Side-chain swaps in a minibinder against an Oceanobacillus GGDEF protein

The target was a GGDEF domain-containing protein from Oceanobacillus. Its site was largely helical, with hydrophobic side chains flanked by charged ones. All structures and effects on binding reported here were computed, not measured.

Target sequence: MTGVNNRIAFLRSLKNIEGTLDKKYILAIVDIDNFKKINDTWGHYSGDECIVQFSRVLKENSEKYTPYRYGGDEFCLIFQDIDLEEAEEICGRIQEQLNKVDIKKLPDLNLTTSIGMAVYIDEMEVSEWFGCADRALYQAKEVRNAIRVY

Starting binder sequence: MRVRLKVEDREVYFYDPQEGEWIPFEELADELLDFPNAEEFFEEMQEVIDEAEENGVSDAELEEEAYDVLLSYLIEDLRQGRGDPFYSFFRRLL

Folding the sequences together gives this model.
Amino acid sequence: MTGVNNRIAFLRSLKNIEGTLDKKYILAIVDIDNFKKINDTWGHYSGDECIVQFSRVLKENSEKYTPYRYGGDEFCLIFQDIDLEEAEEICGRIQEQLNKVDIKKLPDLNLTTSIGMAVYIDEMEVSEWFGCADRALYQAKEVRNAIRVY
Amino acid sequence: MRVRLKVEDREVYFYDPQEGEWIPFEELADELLDFPNAEEFFEEMQEVIDEAEENGVSDAELEEEAYDVLLSYLIEDLRQGRGDPFYSFFRRLL
Repeated sequence: MTGVNNRIAFLRSLKNIEGTLDKKYILAIVDIDNFKKINDTWGHYSGDECIVQFSRVLKENSEKYTPYRYGGDEFCLIFQDIDLEEAEEICGRIQEQLNKVDIKKLPDLNLTTSIGMAVYIDEMEVSEWFGCADRALYQAKEVRNAIRVY
Repeated sequence: MRVRLKVEDREVYFYDPQEGEWIPFEELADELLDFPNAEEFFEEMQEVIDEAEENGVSDAELEEEAYDVLLSYLIEDLRQGRGDPFYSFFRRLL
């Protein structure tokens, strides 16, 4: 029903995952490319519309994995009990569908996203797991419209 | 998490692995108040504690909220890298 979960819900999901050994988890951090430039060029009202459309695409294309909004233009997905190839395919479909978004007041805007991914390993600290995905995201942002795996 | 906390009677405690004992939040805050970037963490934690007292929040609920604050700041510390003075503050609790 609701589009995405909030930051508190995300943090609590991470805490529940820490130390588990019987399930496989993959974290994806999803960031809107050039969001500051969008706000600077067309104003915050247009940036808010981009957030709305981005959230819809995430929700519609993340299958059973409800997205979380971590910050202004940052979102997270936690994949459970699927392999990395499947998780990358889901993320690729999200990027593909985002490229198709037509925002009425911004007809020339091409929304893209950069995605950093990391597999949860052993009894890794969840803050370290986030850090791994974040480093992959940084590398994806050097190219933009890209997925990188830690 | 390597940084551990607990709540008893609406009091927050942090585990000091070097001394092998639990330190009350108030004592830890007093000792480390002058560390750069620690002030926001202590202020947010104190707000959570104060609201728990005012609203009669259970120890279990307060502990969950305290861990929310802690995890948020640990994540941001790692995003900022090893040169962050806030990382030095958490070193005592690691």

The 94-residue binder met the site mainly through its third helix and its N-terminus. Each variant was compared with the parent, the best design up to that point.

The first variant changed binder Glu64 to Lys and Arg79 to Lys. Glu64 had paired with target Arg12, while Arg79 had bridged target Glu74 and Asp134 and lain against Phe130. With these swaps applied, predicted binding fell sharply, and no reliable complex emerged. Lys64 may have repelled Arg12, and lysine lacks arginine's broad hydrogen-bonding head.

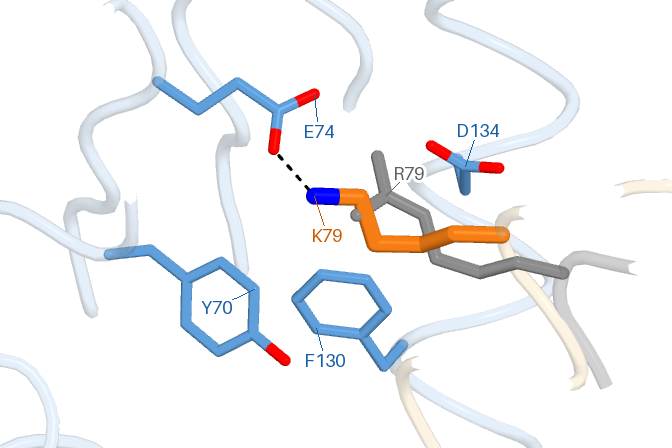
Arg79 to Lys near target Glu74, Phe130 and Asp134, with the old side chain gray, the new one orange and target residues blue. Here and below, any dashes link polar atoms that lie close in one sampled model; the description keeps to bonds found in a majority of the models.

Next came Met1 to Asp, Glu65 to Asp and Arg79 to Leu. Met1 had made a backbone hydrogen bond to target Glu18, Glu65 had grazed Arg12, and Arg79 had held its acidic partners. Applied to the parent, the set strongly disfavored predicted binding. The pose was uncertain, but leucine could not have kept the salt bridges.

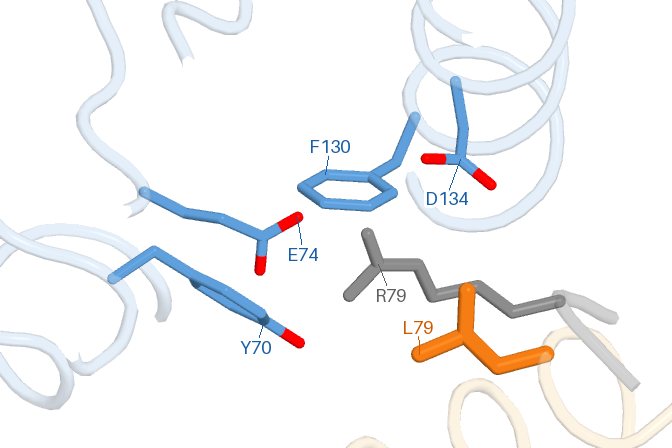
Arg79 to Leu, overlaid on the parent's pose, near target Glu74, Phe130 and Asp134.

Tyr67 to His and Leu71 to Met altered residues that had both rested on target Lys15, with Leu71 also contacting Leu11, Leu14, Val126 and Ser127. This variant's predicted binding was far weaker than the parent's, with no dependable pose. Flexible methionine may have fitted the hydrophobic patch less well than branched leucine.

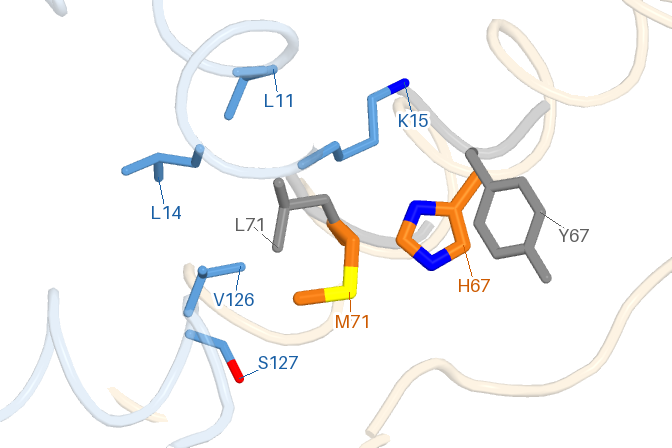
Leu71 to Met and Tyr67 to His, overlaid on the parent's pose, near target Leu11, Leu14, Lys15 and Val126.

Another variant combined Leu74 to Tyr, Ile75 to Leu and Arg79 to Ser. Leu74 had brushed target Ser127, Ile75 had sat against Ser127 and Phe130, and Arg79 had bridged Glu74 and Asp134. With these in place, the modelled binder greatly underperformed the parent and could not be placed reliably. Altered packing and lost charge were both plausible causes.

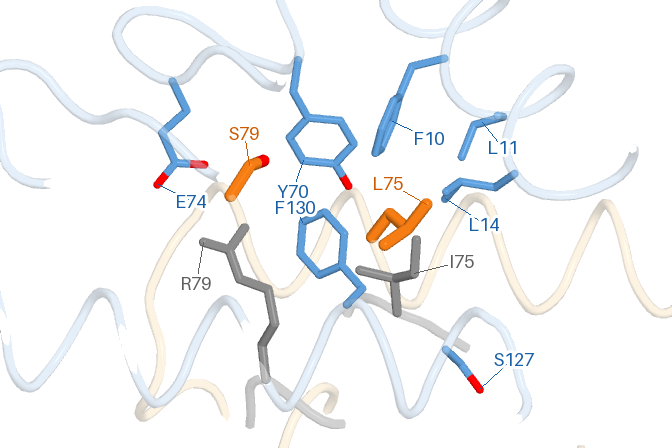
Ile75 to Leu and Arg79 to Ser near target Glu74, Ser127 and Phe130.

Tyr67 to Lys removed the ring lying on target Lys15, and Ser72 to Glu replaced a hydrogen-bond partner of target Arg7. Predicted binding went up, and this variant became the parent. Glu72 formed a salt bridge with Arg7, while Lys67 only grazed Lys15. The new charge pair was the likelier benefit, although neither swap was tested alone.

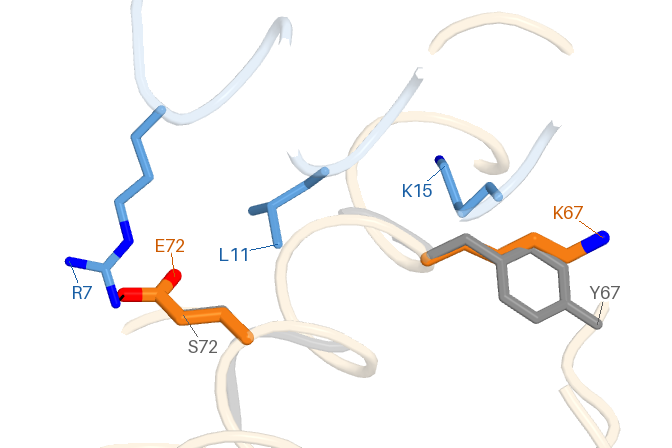
Ser72 to Glu and Tyr67 to Lys near target Arg7, Leu11 and Lys15.

Arg2 to Lys was paired with Lys67 to Glu. Arg2 had bridged target Glu125 and Glu128, and Lys67 had lightly touched Lys15. The pair strongly disfavored computed binding. Glu67 gained a salt bridge to Lys15, while Lys2 kept its backbone hydrogen bond and packing with Glu125 but lost both bridges. That loss may have outweighed the gain.

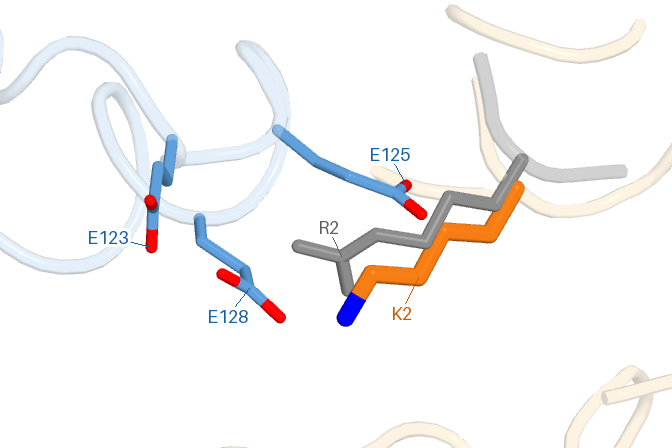
Arg2 to Lys near target Glu123, Glu125 and Glu128.

Phe35 to Leu, Glu47 to Arg and Leu94 to Arg involved residues without steady target contacts. Predicted binding was on par with that of the parent, which was retained. Arg94 bridged target Glu125 and binder Tyr87 hydrogen-bonded to Glu128, but Arg2 lost its bridges to both. The binder seemed to have traded one set of contacts for another.

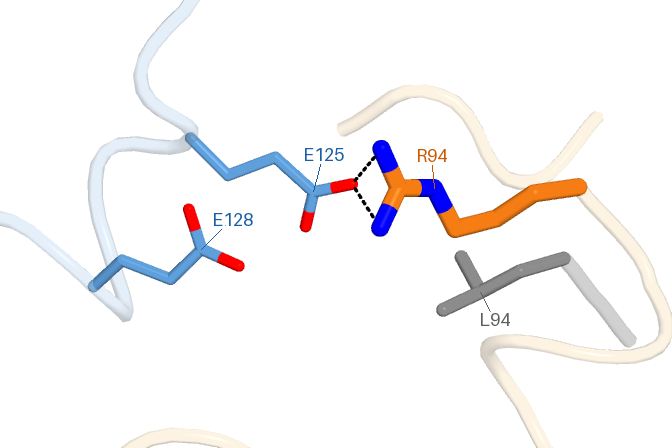
Leu94 to Arg near target Glu125 and Glu128.

Asp68 to Pro and Arg79 to Asp replaced residues that had bridged target Arg12 and Lys15, and Glu74 and Asp134, respectively. So modified, the binder was predicted to fall far short of the parent, with no credible pose. Proline probably disturbed the helix, and Asp79 would have faced like charges.

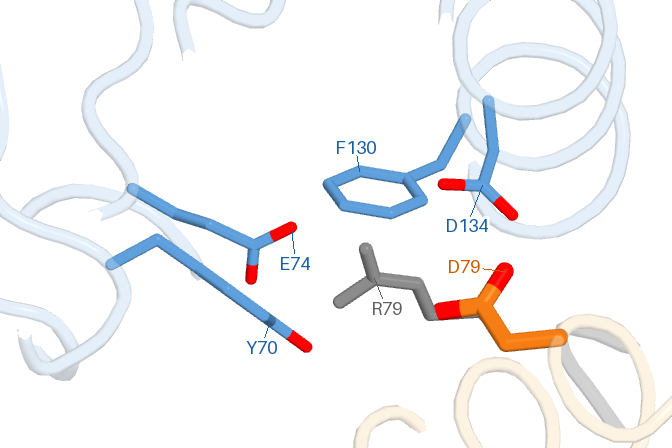
Arg79 to Asp, overlaid on the parent's pose, near target Glu74, Phe130 and Asp134.

Asp34 to Arg, Arg82 to Glu and Arg91 to Lys changed positions with no stable hold on the target. Predicted binding went down. Lys91 and binder Tyr87 engaged target Glu128, while Arg2 lost its bridge to that residue. This exchange did not clearly explain the decline.

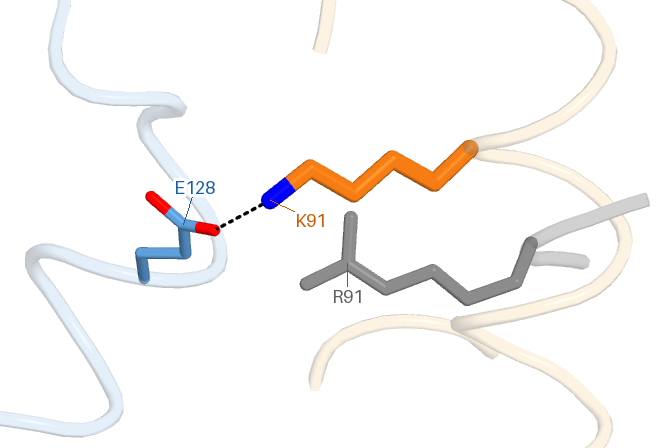
Arg91 to Lys near target Glu128.

Arg2 to Asn and Glu64 to Gln neutralized the partners of target Glu125 and Glu128 and of Arg12, respectively. Applied to the parent, they heavily disfavored predicted binding and left the pose unresolved. Amides can hydrogen-bond but cannot form salt bridges, which probably mattered at one or both positions.

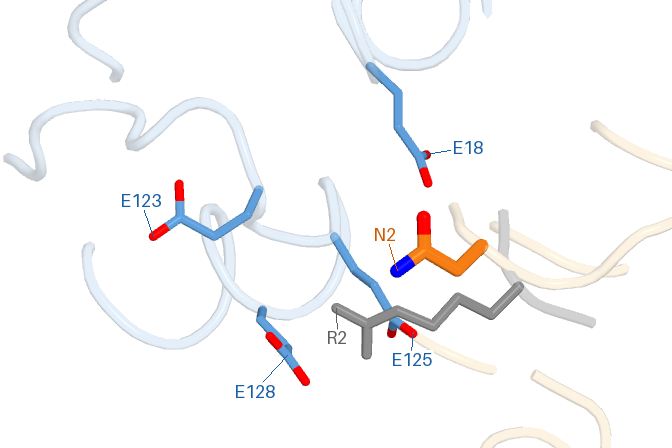
Arg2 to Asn near target Glu18, Glu125 and Glu128.

Arg79 to Glu came with Tyr87 to Phe and Arg91 to Lys. Of the old residues, only Arg79 had steadily touched the target, at Glu74, Phe130 and Asp134. Modelled binding was far weaker than the parent's, and no trustworthy complex formed. Repulsion between Glu79 and the target's acids was a likely contributor.

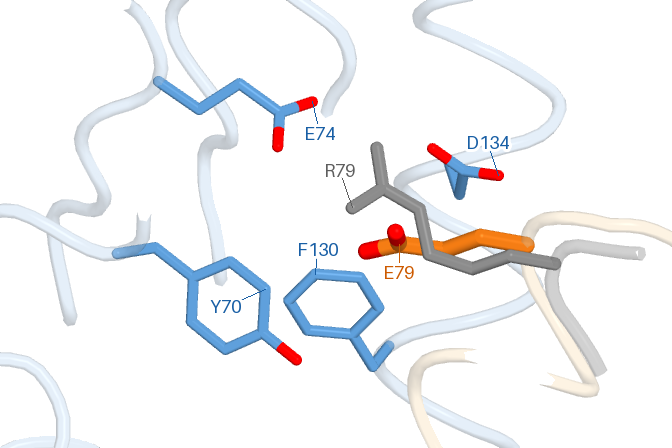
Arg79 to Glu, overlaid on the parent's pose, near target Glu74, Phe130 and Asp134.

Lys67 to Arg and Ile75 to Ala altered a slight contact with target Lys15 and the packing against Ser127 and Phe130. With both in place, the binder appeared in the model to trail the parent by a wide margin, without a settled pose. Alanine may have left a gap beside Phe130.

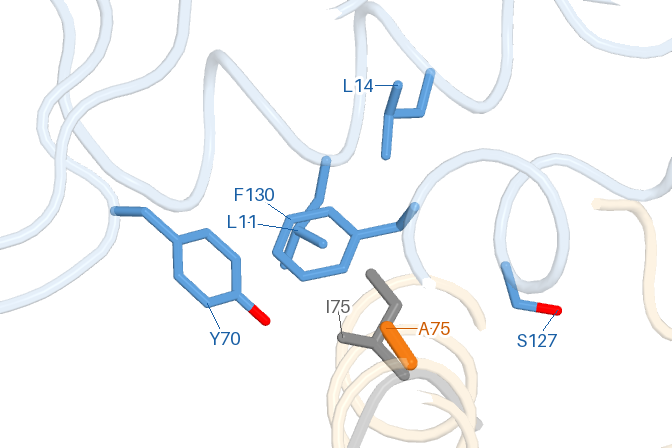
Ile75 to Ala, overlaid on the parent's pose, near target Leu11, Ser127 and Phe130.

Glu65 to Asp, Lys67 to Gly and Asp68 to Ser changed the residues facing target Arg12 and Lys15, of which Asp68 had bridged both. Predicted binding stayed about flat, and the parent was kept. Ser68 contacted Leu11 and hydrogen-bonded to Lys15, Asp65 bridged Arg12, and binder Glu64 gained a bridge to Lys15. Neighboring acids apparently covered for Asp68.

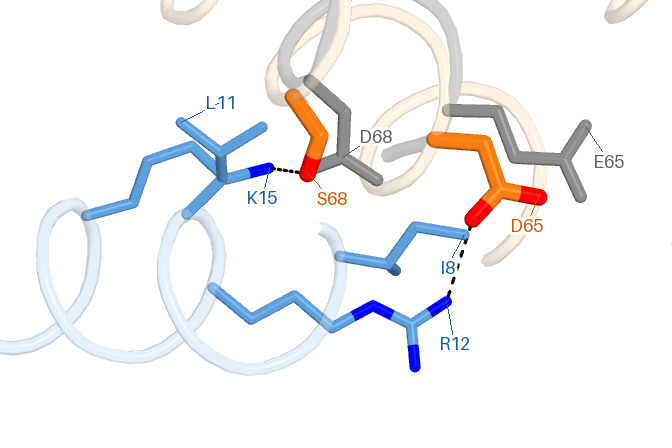
Asp68 to Ser and Glu65 to Asp near target Leu11, Arg12 and Lys15.

Leu71 to Ala accompanied Arg82 to Phe. Leu71 had nestled among target Leu11, Leu14, Val126 and Ser127, whereas Arg82 had no steady partner. The swaps strongly disfavored predicted binding and gave no reliable pose. Alanine was probably too small to cover the hydrophobic patch.

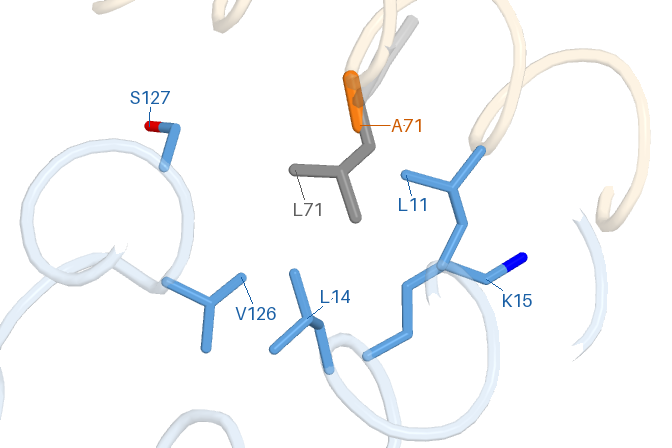
Leu71 to Ala, overlaid on the parent's pose, near target Leu11, Leu14 and Val126.

Glu39 to Lys, Leu78 to Ala and Leu94 to Arg were made together. Only Leu78 had held steady contacts, with target Ser127 and Glu128. Predicted binding was stronger than the parent's, and the variant replaced it. Ala78 grazed Ser127 and Gly131, binder Leu71 lost contact with Ser127, and Lys39 made no steady contact. Arg94 bridged Glu125, this time with Arg2 keeping its own bridges. That addition or reduced crowding at position 78 may have helped, but neither was isolated.

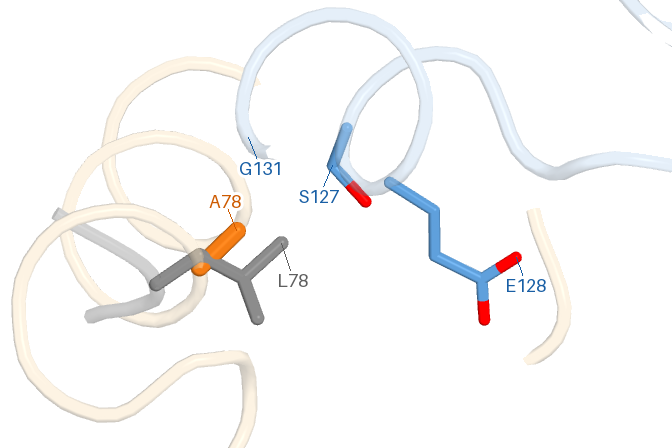
Leu78 to Ala near target Ser127, Glu128 and Gly131.

Lys67 to Trp and Arg79 to Asn replaced a glancing contact with target Lys15 and the bridges to Glu74 and Asp134. With these in place, the modelled binder greatly underperformed the parent, and its placement was uncertain. Short, neutral asparagine probably could not stand in for arginine, though tryptophan's bulk may also have contributed.

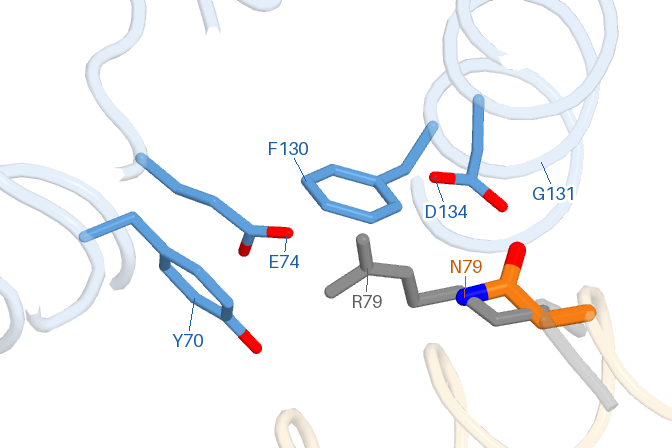
Arg79 to Asn near target Glu74, Phe130 and Asp134.

The best design carried Glu39 to Lys, Tyr67 to Lys, Ser72 to Glu, Leu78 to Ala and Leu94 to Arg. It was predicted to bind far better than the starting binder, with a confidently modelled interface, although its Arg82 lay near the like-charged target Arg135.

Final binder sequence: MRVRLKVEDREVYFYDPQEGEWIPFEELADELLDFPNAKEFFEEMQEVIDEAEENGVSDAELEEEAKDVLLEYLIEDARQGRGDPFYSFFRRLR

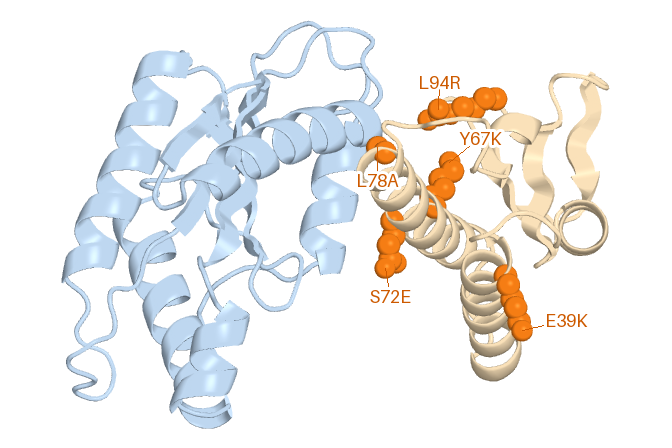
The final complex, with the target pale blue, the binder pale orange and side chains that differ from the start as orange spheres.

Overall, the predictions favored a hydrophobic center flanked by complementary charges, although every swap was made alongside others. Binder Leu71 suited target Leu11, Leu14 and Val126, and Ile75 suited Ser127 and Phe130. Acids were favored opposite the target's basic residues, with Glu72 facing Arg7, and Glu64 and Asp68 facing Arg12 and Lys15. Arginines were favored opposite its acids, at position 79 for Glu74 and Asp134 and at position 2 for Glu125 and Glu128, possibly supported by Arg94. Large side chains appeared dispensable at positions 67 and 78, and serine was tolerated at 68 with acids nearby. The predictions argued against replacing Arg2 or Arg79, even with lysine, shrinking or reshaping Leu71 or Ile75, removing the negative charge at 64, and putting proline in the binding helix.